# Sequence variants of a minibinder against the AgrA LytTR domain

The target is the DNA-binding LytTR domain of accessory gene regulator protein A (AgrA) from Staphylococcus aureus: IELKRGSNSVYVQYDDIMFFESSTKSHRLIAHLDNRQIEFYGNLKELSQLDDRFFRCHNSFVVNRHNIESIDSKERIVYFKNKEHCYASVRNVKKI

The starting binder is a helical protein of 84 residues: GASEEEVKRVVAEAADNDDASLLKKIFSKLRRRRSSEPSIEISRVYYDLEEEKSKKERQKLKKKLKKLVSEHPELLQDIIEEVQ

Backbone model:
């Protein structure tokens, strides 16, 4: 996958990514990798359409199912292999 | 960092004014920096609020968010200072 950053791009493998989140900056996302975060131009809906592993679990988050370590279904927290976490919507948590 | 009173005031004003950009700046930093039980509950309430479209349900979530922040303003003192 190409993560476009204006004048340059970062190329990463799908499973290098734990999850994507929306940025505070317009039209930008943050890719969360094992040890770094990459801000890039993108859109969460399009990312969720690239592969079944990428699931839109919340308006602000697309998770990579392959890198989920555990899910707390009661609190709707998704934990990743790199020890980061994100949140899932009530309507989406059971579909992860 | 910002005073506890300033933390409560800034969050309440941002929530009541629907300042989505400021709320996101504050609570995305909280999610990334804190993993205590109170911080997780606050973050979950914020991300529920971010998705909620019903005016009535948004008011309930805003009230809960303000209450939780007022119980734990220390978690946000450094963050509020940074975003001002």
């Amino acid at each position: 996958i190409e993560l476009k950053r204006g004048s340059n791009s970062v190329y990463v493998q799908y499973d290098d990514i734990m999850f994507f989140e929306s940025s505070t900056k317009s039209h930008r996302l943050i890719a969360h990798l094992d040890n770094r975060q990459i801000e890039f131009y993108g859109n969460l809906k399009e990312l969720s359409q690239l592969d079944d592993r990428f699931f839109r679990c919340h308006n602000s988050f697309v998770v990579n199912r392959h890198n989920i370590e555990s899910i707390d279904s009661k609190e709707r927290i998704v934990y990743f292999k790199n020890k980061e976490h994100c949140y899932a919507s009530v309507r989406n948590v059971k579909k992860i | 960092g910002a005073s506890e009173e300033e933390v409560k005031r800034v969050v309440a004003e941002a929530a009541d004014n629907d300042d989505a950009s400021l709320l996101k700046k504050i609570f995305s930093k909280l999610r990334r920096r804190r993993s205590s039980e109170p911080s997780i509950e606050i973050s979950r309430v914020y991300y529920d609020l971010e998705e909620e479209k019903s005016k009535k349900e948004r008011q309930k979530l805003k009230k809960k968010l303000k209450k939780l922040v007022s119980e734990h303003p220390e978690l946000l003192q450094d963050i509020i200072e940074e975003v001002q």

The site spans strands and loops of the target. Phe61, Ile77, His85 and Tyr87 offer rings and nonpolar surface, Glu21, Glu75 and Arg76 supply charges, and the stretches Ser22 to Thr24 and His58 to Ser60 provide hydrogen-bonding groups. The binder faces them with helices 2 and 3.

All structures and outcomes here are computed, not measured, with each change judged from a predicted interface. Each round mutates the parent sequence, meaning the best binder so far.

## Round 1: E13N + E51D + R58K

What comes of shortening an interface acid while changing two other residues? Binder Glu51 lies against target His58 and Asn59 and hydrogen-bonds to the Asn59 backbone. Binder Glu13 and Arg58 make no lasting contact.

The mutations are predicted to be tolerated, without benefit, so the parent sequence stays. Asp51 keeps the backbone bond and trades packing against Asn59 for a salt bridge to target Arg91, changes that may cancel out.

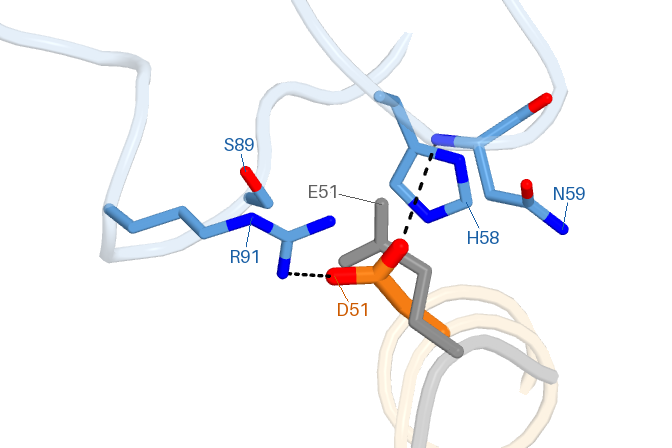
E51D near target His58, Asn59 and Arg91, with the old side chain gray, the new one orange and target residues blue. The close-ups each come from a single predicted structure, whose polar contacts are dashed; a bond that most other predictions lack is treated as absent in the text.

## Round 2: E41K + S43G + E50D

How does helix 3 respond to a charge reversal and two smaller residues? Binder Ser43 rests on target Tyr87, Glu50 hydrogen-bonds to target Asn59 and Ser60, and Glu41 has no regular partner.

The modelled interface improves, and all three mutations carry forward. Gly43 only grazes Tyr87 and Asp50 bonds to Ser60 alone, but binder Ile40 now reaches target His85. Removing the serine side chain may let the helix settle closer, though no mutation is tested alone.

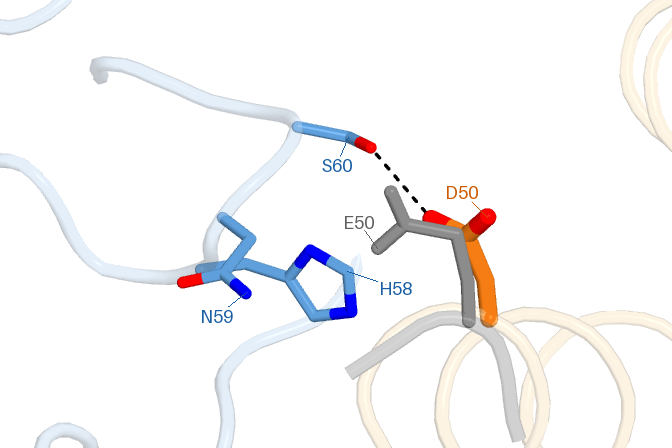
E50D beside target His58, Asn59 and Ser60.

## Round 3: K24H + R33Y + E51D

What if helix 2 receives two rings and position 51 is shortened? Binder Lys24 hydrogen-bonds to target Ser22 and leans on target Thr24. Glu51 meets target His58 and Asn59, while Arg33 has no steady contact.

This combination is predicted to be damaging and is dropped. His24 bonds to the Ser22 backbone and still touches Thr24, and Asp51 again pairs with target Arg91. Since E51D is tolerated in round 1, losing the long, charged lysine is a plausible cause, although the background now differs.

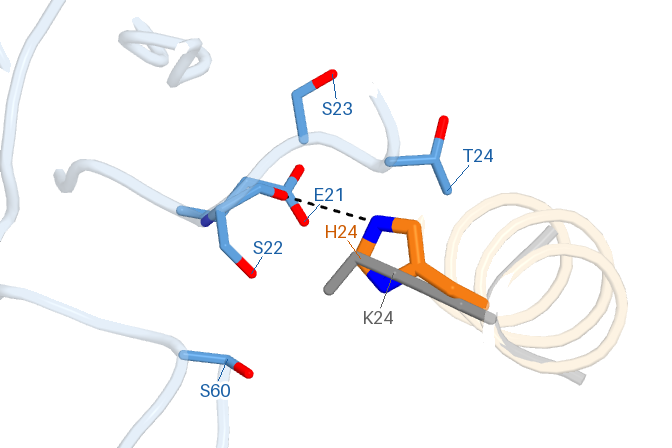
K24H with target Ser22, Ser23 and Thr24.

## Round 4: D18G + E51D + Q59K

How does Asp51 fare alongside a loop glycine and a helix 4 lysine? Of the binder residues replaced, only Glu51 consistently touches the target, at His58 and Asn59.

The modelled interface deteriorates, leaving the parent sequence in place. Asp51 retains only its packing with His58. Binder Arg31 and Ser35 gain hydrogen bonds to target His85, while Ile40 loses touch with it. The lost contacts may outweigh the new ones, or glycine may loosen the loop.

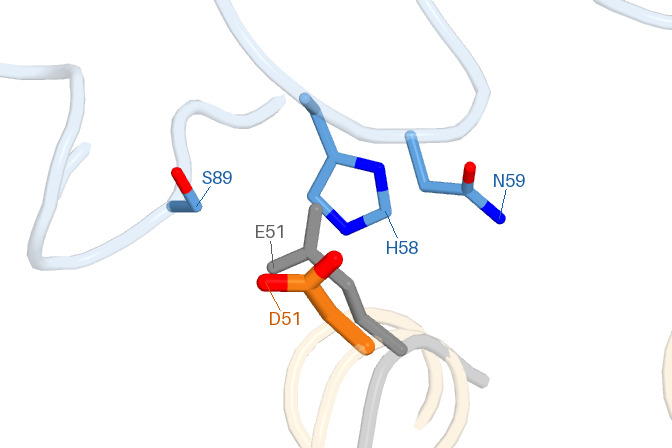
E51D among target His58, Asn59 and Ser89.

## Round 5: R31W + R44H + E51L

What happens when three charged interface residues give way to largely neutral ones? Binder Arg31 forms a salt bridge with target Glu21 and lies against Phe61, His85 and Tyr87. Arg44 pairs with target Glu75 and touches Tyr87, and Glu51 holds target His58 and Asn59.

The set is predicted to be severely damaging and is rejected. The binder cannot be placed reliably, so its new contacts are unknown. Removing two salt bridges at once is a reasonable suspect.

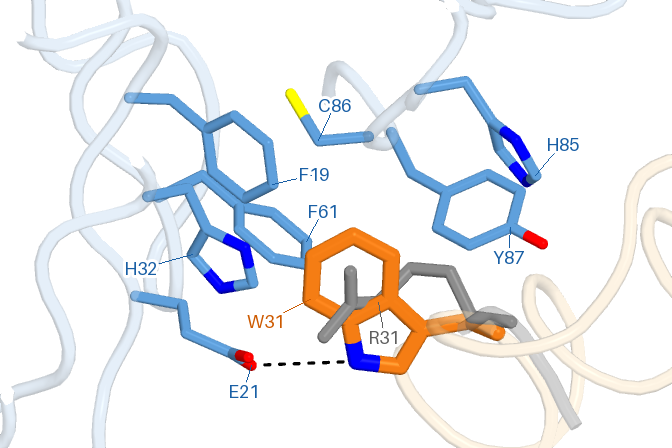
R31W with target Glu21, Phe61, His85 and Tyr87.

## Round 6: R32N + Y47A + E51T

What do three smaller side chains do? Binder Tyr47 nestles against target His58, Phe61 and Tyr87, and Glu51 against His58 and Asn59. Binder Arg32 only brushes the target around Glu21 and Gln37.

Here the modelled interface deteriorates, and nothing is kept. Asn32 gains a hydrogen bond to Gln37. Ala47 preserves the backbone bond to His58 but loses Phe61, and Thr51 loses Asn59. Binder Arg31 and Arg44 also shed some packing, which suggests a less well filled interface.

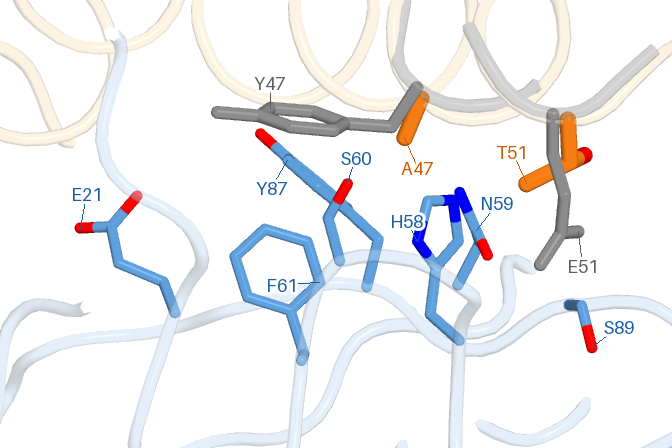
Y47A and E51T facing target His58, Asn59, Phe61 and Tyr87.

## Round 7: K25N + G43E + Y47E

How are an asparagine and two glutamates received? Binder Lys25 touches target Thr24, Gly43 skims target Tyr87, and Tyr47 sits among the target's rings.

The modelled interface deteriorates sharply, so the parent sequence stands. Glu47 keeps the tyrosine's partners, and Glu43 hydrogen-bonds to target His85 and Tyr87. However, Asn25 scarcely reaches Thr24, binder Ile40 loses target Ile77 and His85, and Arg31 loses Tyr87. The likely costs are crowding at position 43 and stripping water from two acids beside aromatic rings.

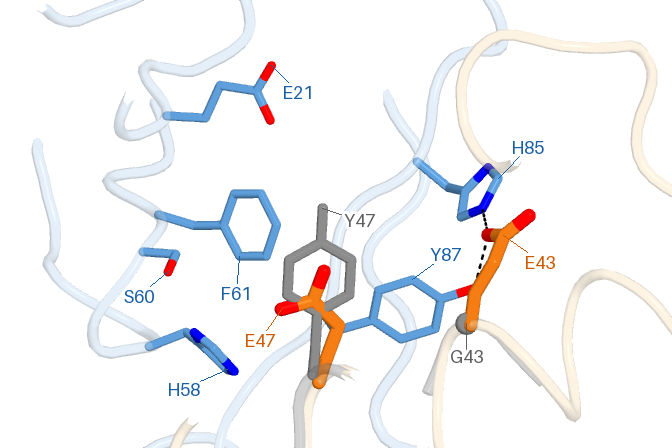
Y47E and G43E near target His58, Phe61, His85 and Tyr87.

## Round 8: I40Y + D50L + E51D

What follows from putting a ring, a leucine and a shorter acid on helix 3? Binder Ile40 contacts target Ile77 and His85, with a backbone hydrogen bond to Tyr87. Asp50 bonds to target Ser60, and Glu51 to the target's Asn59 backbone.

The mutations are predicted to be damaging and are set aside. Tyr40 keeps the isoleucine's contacts and Asp51 still bonds to Asn59, but Leu50 cannot hydrogen-bond to Ser60 through its side chain. That loss may explain the result, as may the added bulk at position 40.

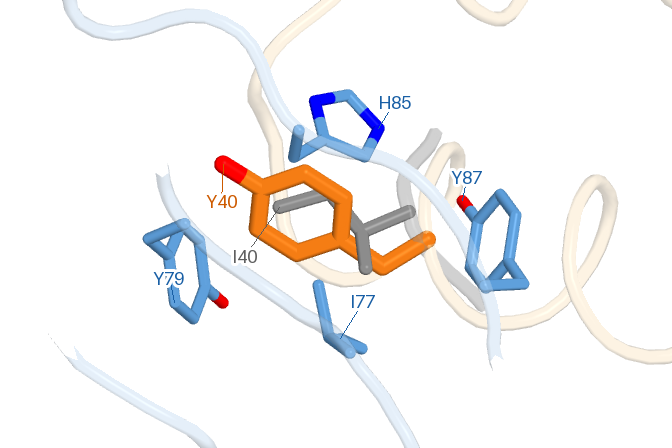
I40Y beside target Ile77, Tyr79, His85 and Tyr87.

## Round 9: R31L + R34H + I40W

What is the effect of trading positive charge for hydrophobic bulk? Binder Arg31 bridges to target Glu21, Arg34 grazes target His85, and Ile40 rests on target Ile77 and His85.

The modelled interface deteriorates, and the parent sequence is unchanged. Leu31 covers the same target rings as arginine without the salt bridge, hinting that packing alone is not enough there. Trp40 exchanges His85 for target Glu75, which may also contribute, and His34 has no lasting partner.

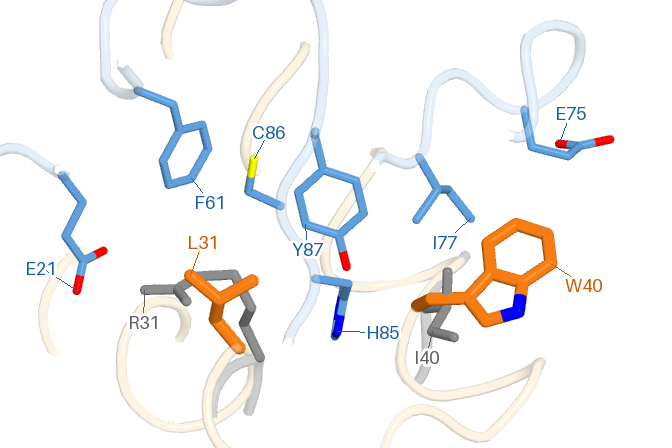
R31L and I40W with target Glu21, Glu75, Ile77 and His85.

## Round 10: G43S + D50E + E51D

What if two starting residues return, together with Asp51? Binder Gly43 hardly meets target Tyr87, Asp50 bonds to target Ser60, and Glu51 lies against target His58 and Asn59.

This variant is predicted to be damaging and goes no further. Glu50 keeps the Ser60 bond, and Asp51 adds a salt bridge to target Arg91. Yet Ser43 presses on Tyr87, and binder Ile40 loses its hold on target Ile77, His85 and Tyr87. As in round 7, a side chain at position 43 seems to prop Ile40 away.

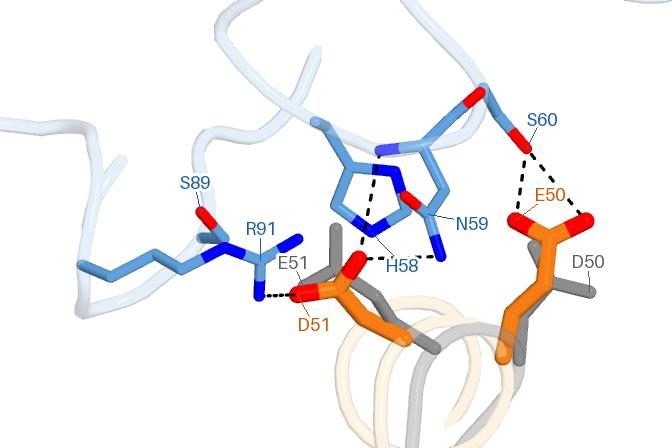
E51D and D50E near target His58, Asn59, Ser60 and Arg91.

## Round 11: K25M + R32Q + D50E

How does Glu50 do when paired with two neutral replacements on helix 2? Binder Lys25 lies on target Thr24, Arg32 makes glancing contacts around target Glu21, and Asp50 bonds to target Ser60.

The modelled interface improves slightly, making this the parent sequence. Gln32 hydrogen-bonds to Glu21, Glu50 keeps Ser60, and Met25 just grazes Thr24. Binder Glu51 also gains a bond to target Ser89. The added hydrogen bonds could account for the small gain.

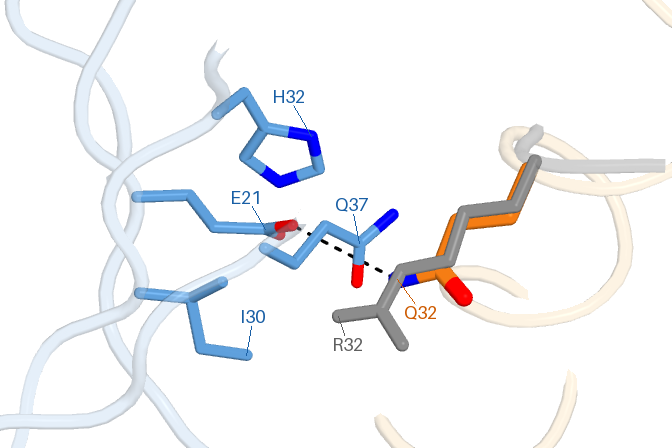
R32Q among target Glu21, Ile30, His32 and Gln37.

## Round 12: S21K + S39A + I40L

What comes of replacing two serines and moving a side-chain branch? Binder Ser21 has no steady contact, Ser39 brushes target Tyr87, and Ile40 sits on target Ile77 and His85.

The trio is predicted to be advantageous and enters the parent sequence. Binder Lys21 and Met25 now both lie against target Thr24, and Arg44 adds packing with target Arg76. Ala39 and Leu40 keep their predecessors' contacts. Both favor helices more than the residues they replace, so a steadier helix 3 may complement the lysine's reach.

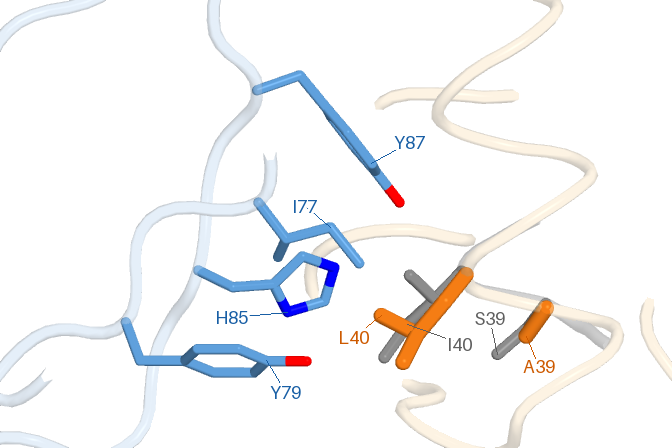
I40L and S39A beside target Ile77, His85 and Tyr87.

## Round 13: S28K + Q32Y + R44D

How does a charge reversal combine with two larger residues? Binder Arg44 bridges to target Glu75 and touches Tyr87, but also sits near the target's like-charged Arg76. Ser28 skims target Glu21, and Gln32 now bonds to target Gln37.

The modelled interface deteriorates greatly, and the variant is discarded. Asp44 pairs with Arg76 but faces the negative Glu75. Tyr32 bonds to Glu21, Lys28 makes only faint contacts, and binder Lys21 loses target Thr24. The new salt bridge apparently cannot replace arginine's combined packing and bonding, though the helix 2 mutations may share the blame.

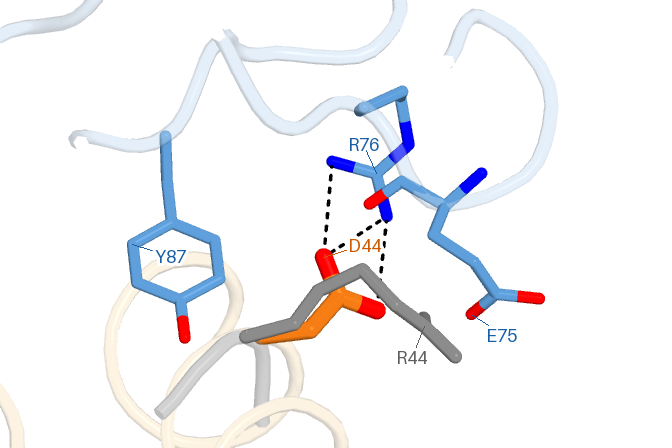
R44D with target Glu75, Arg76 and Tyr87.

## Round 14: K24S + A39L + R44V

What if two long basic residues shrink while an alanine grows? Binder Lys24 runs along target Ser22 to Thr24, Arg44 engages target Glu75, and Ala39 lightly touches target Tyr87.

These mutations are predicted to be highly damaging, and none is retained. Ser24 barely reaches Thr24, and Leu39 remains marginal. Val44 meets target Ile77 and Tyr87 but leaves Glu75, while binder Leu40 loses its backbone bond to Tyr87. The loss of polar anchors on both helices probably matters most.

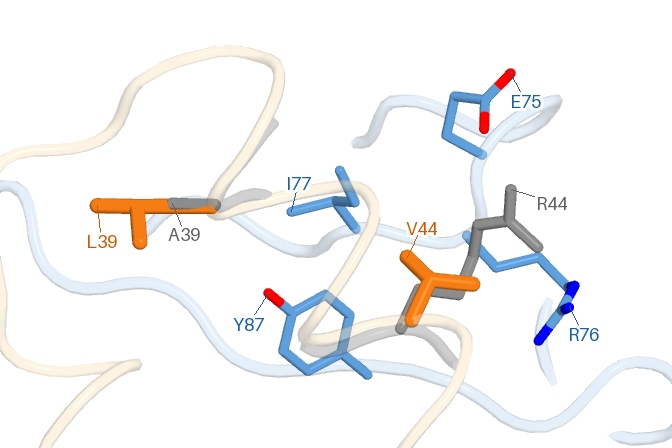
R44V and A39L near target Glu75, Ile77 and Tyr87.

## Round 15: K24N + R31T + R44Y

How do neutral polar residues behave in place of three basic ones? Binder Lys24, Arg31 and Arg44 engage target Ser22, Glu21 and Glu75, respectively.

The modelled interface deteriorates steeply, and the parent sequence remains. The binder docks differently, with Asn24 and Thr31 making no lasting contact. Tyr44 lies against target Ile77, His85, Cys86 and Tyr87 and hydrogen-bonds to His85. The three basic residues may together set the binder's orientation.

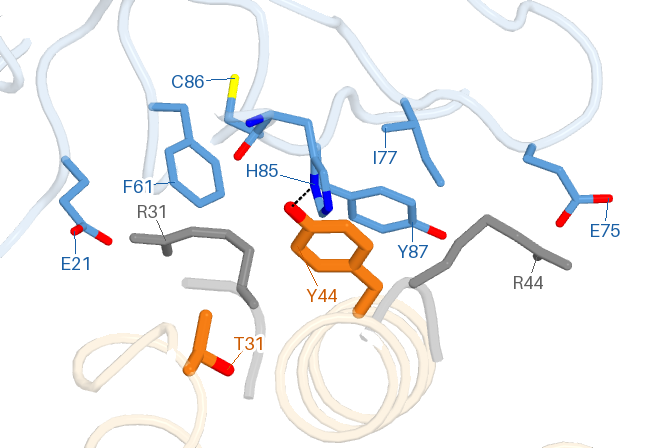
R44Y and R31T with target Glu21, Glu75, Ile77, His85 and Tyr87.

## What does this target want from a binder?

The best design comes from round 12: GASEEEVKRVVAEAADNDDAKLLKMIFSKLRQRRSSEPALKIGRVYYDLEEEKSKKERQKLKKKLKKLVSEHPELLQDIIEEVQ

It carries S21K + K25M + R32Q + S39A + I40L + E41K + S43G, with position 50 back at glutamate. Its interface is confidently modelled and is predicted to be far better than the starting one.

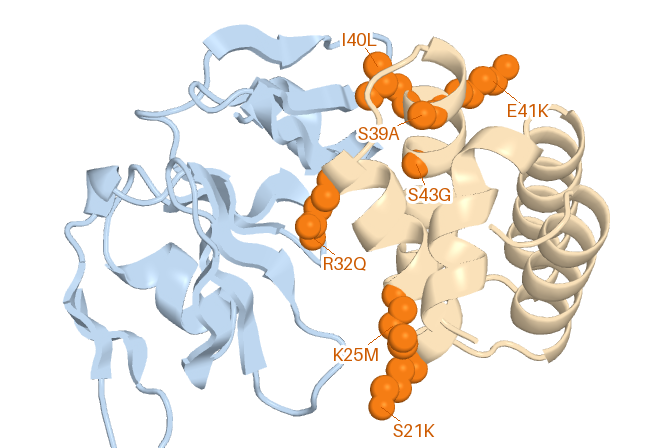
The final complex, with the target pale blue, the binder pale orange and side chains that differ from the start as orange spheres.

Because the mutations come in groups, preferences at single positions are inferences. The predictions favor long basic side chains that both pack and bond: binder Lys24 at target Ser22, Arg31 at target Glu21 and the nearby rings, and Arg44 at target Glu75. They also favor binder Tyr47 against target His58, Phe61 and Tyr87, and a medium aliphatic residue such as Leu40 against target Ile77 and His85, with Gly43 leaving room.

Around these anchors, the favored binder has either acid at position 50 for target Ser60, Glu51 for target Asn59 and Ser89, and Gln32 for target Gln37. Its Lys21 and Met25 cover target Thr24, and its Asp48, never varied, pairs with target Arg76.

The predictions disfavor variants that remove the basic anchors, shrink or charge position 47, add a side chain at 43, or put a large ring at 40. In those variants, a new hydrogen bond or salt bridge does not make up for what is lost.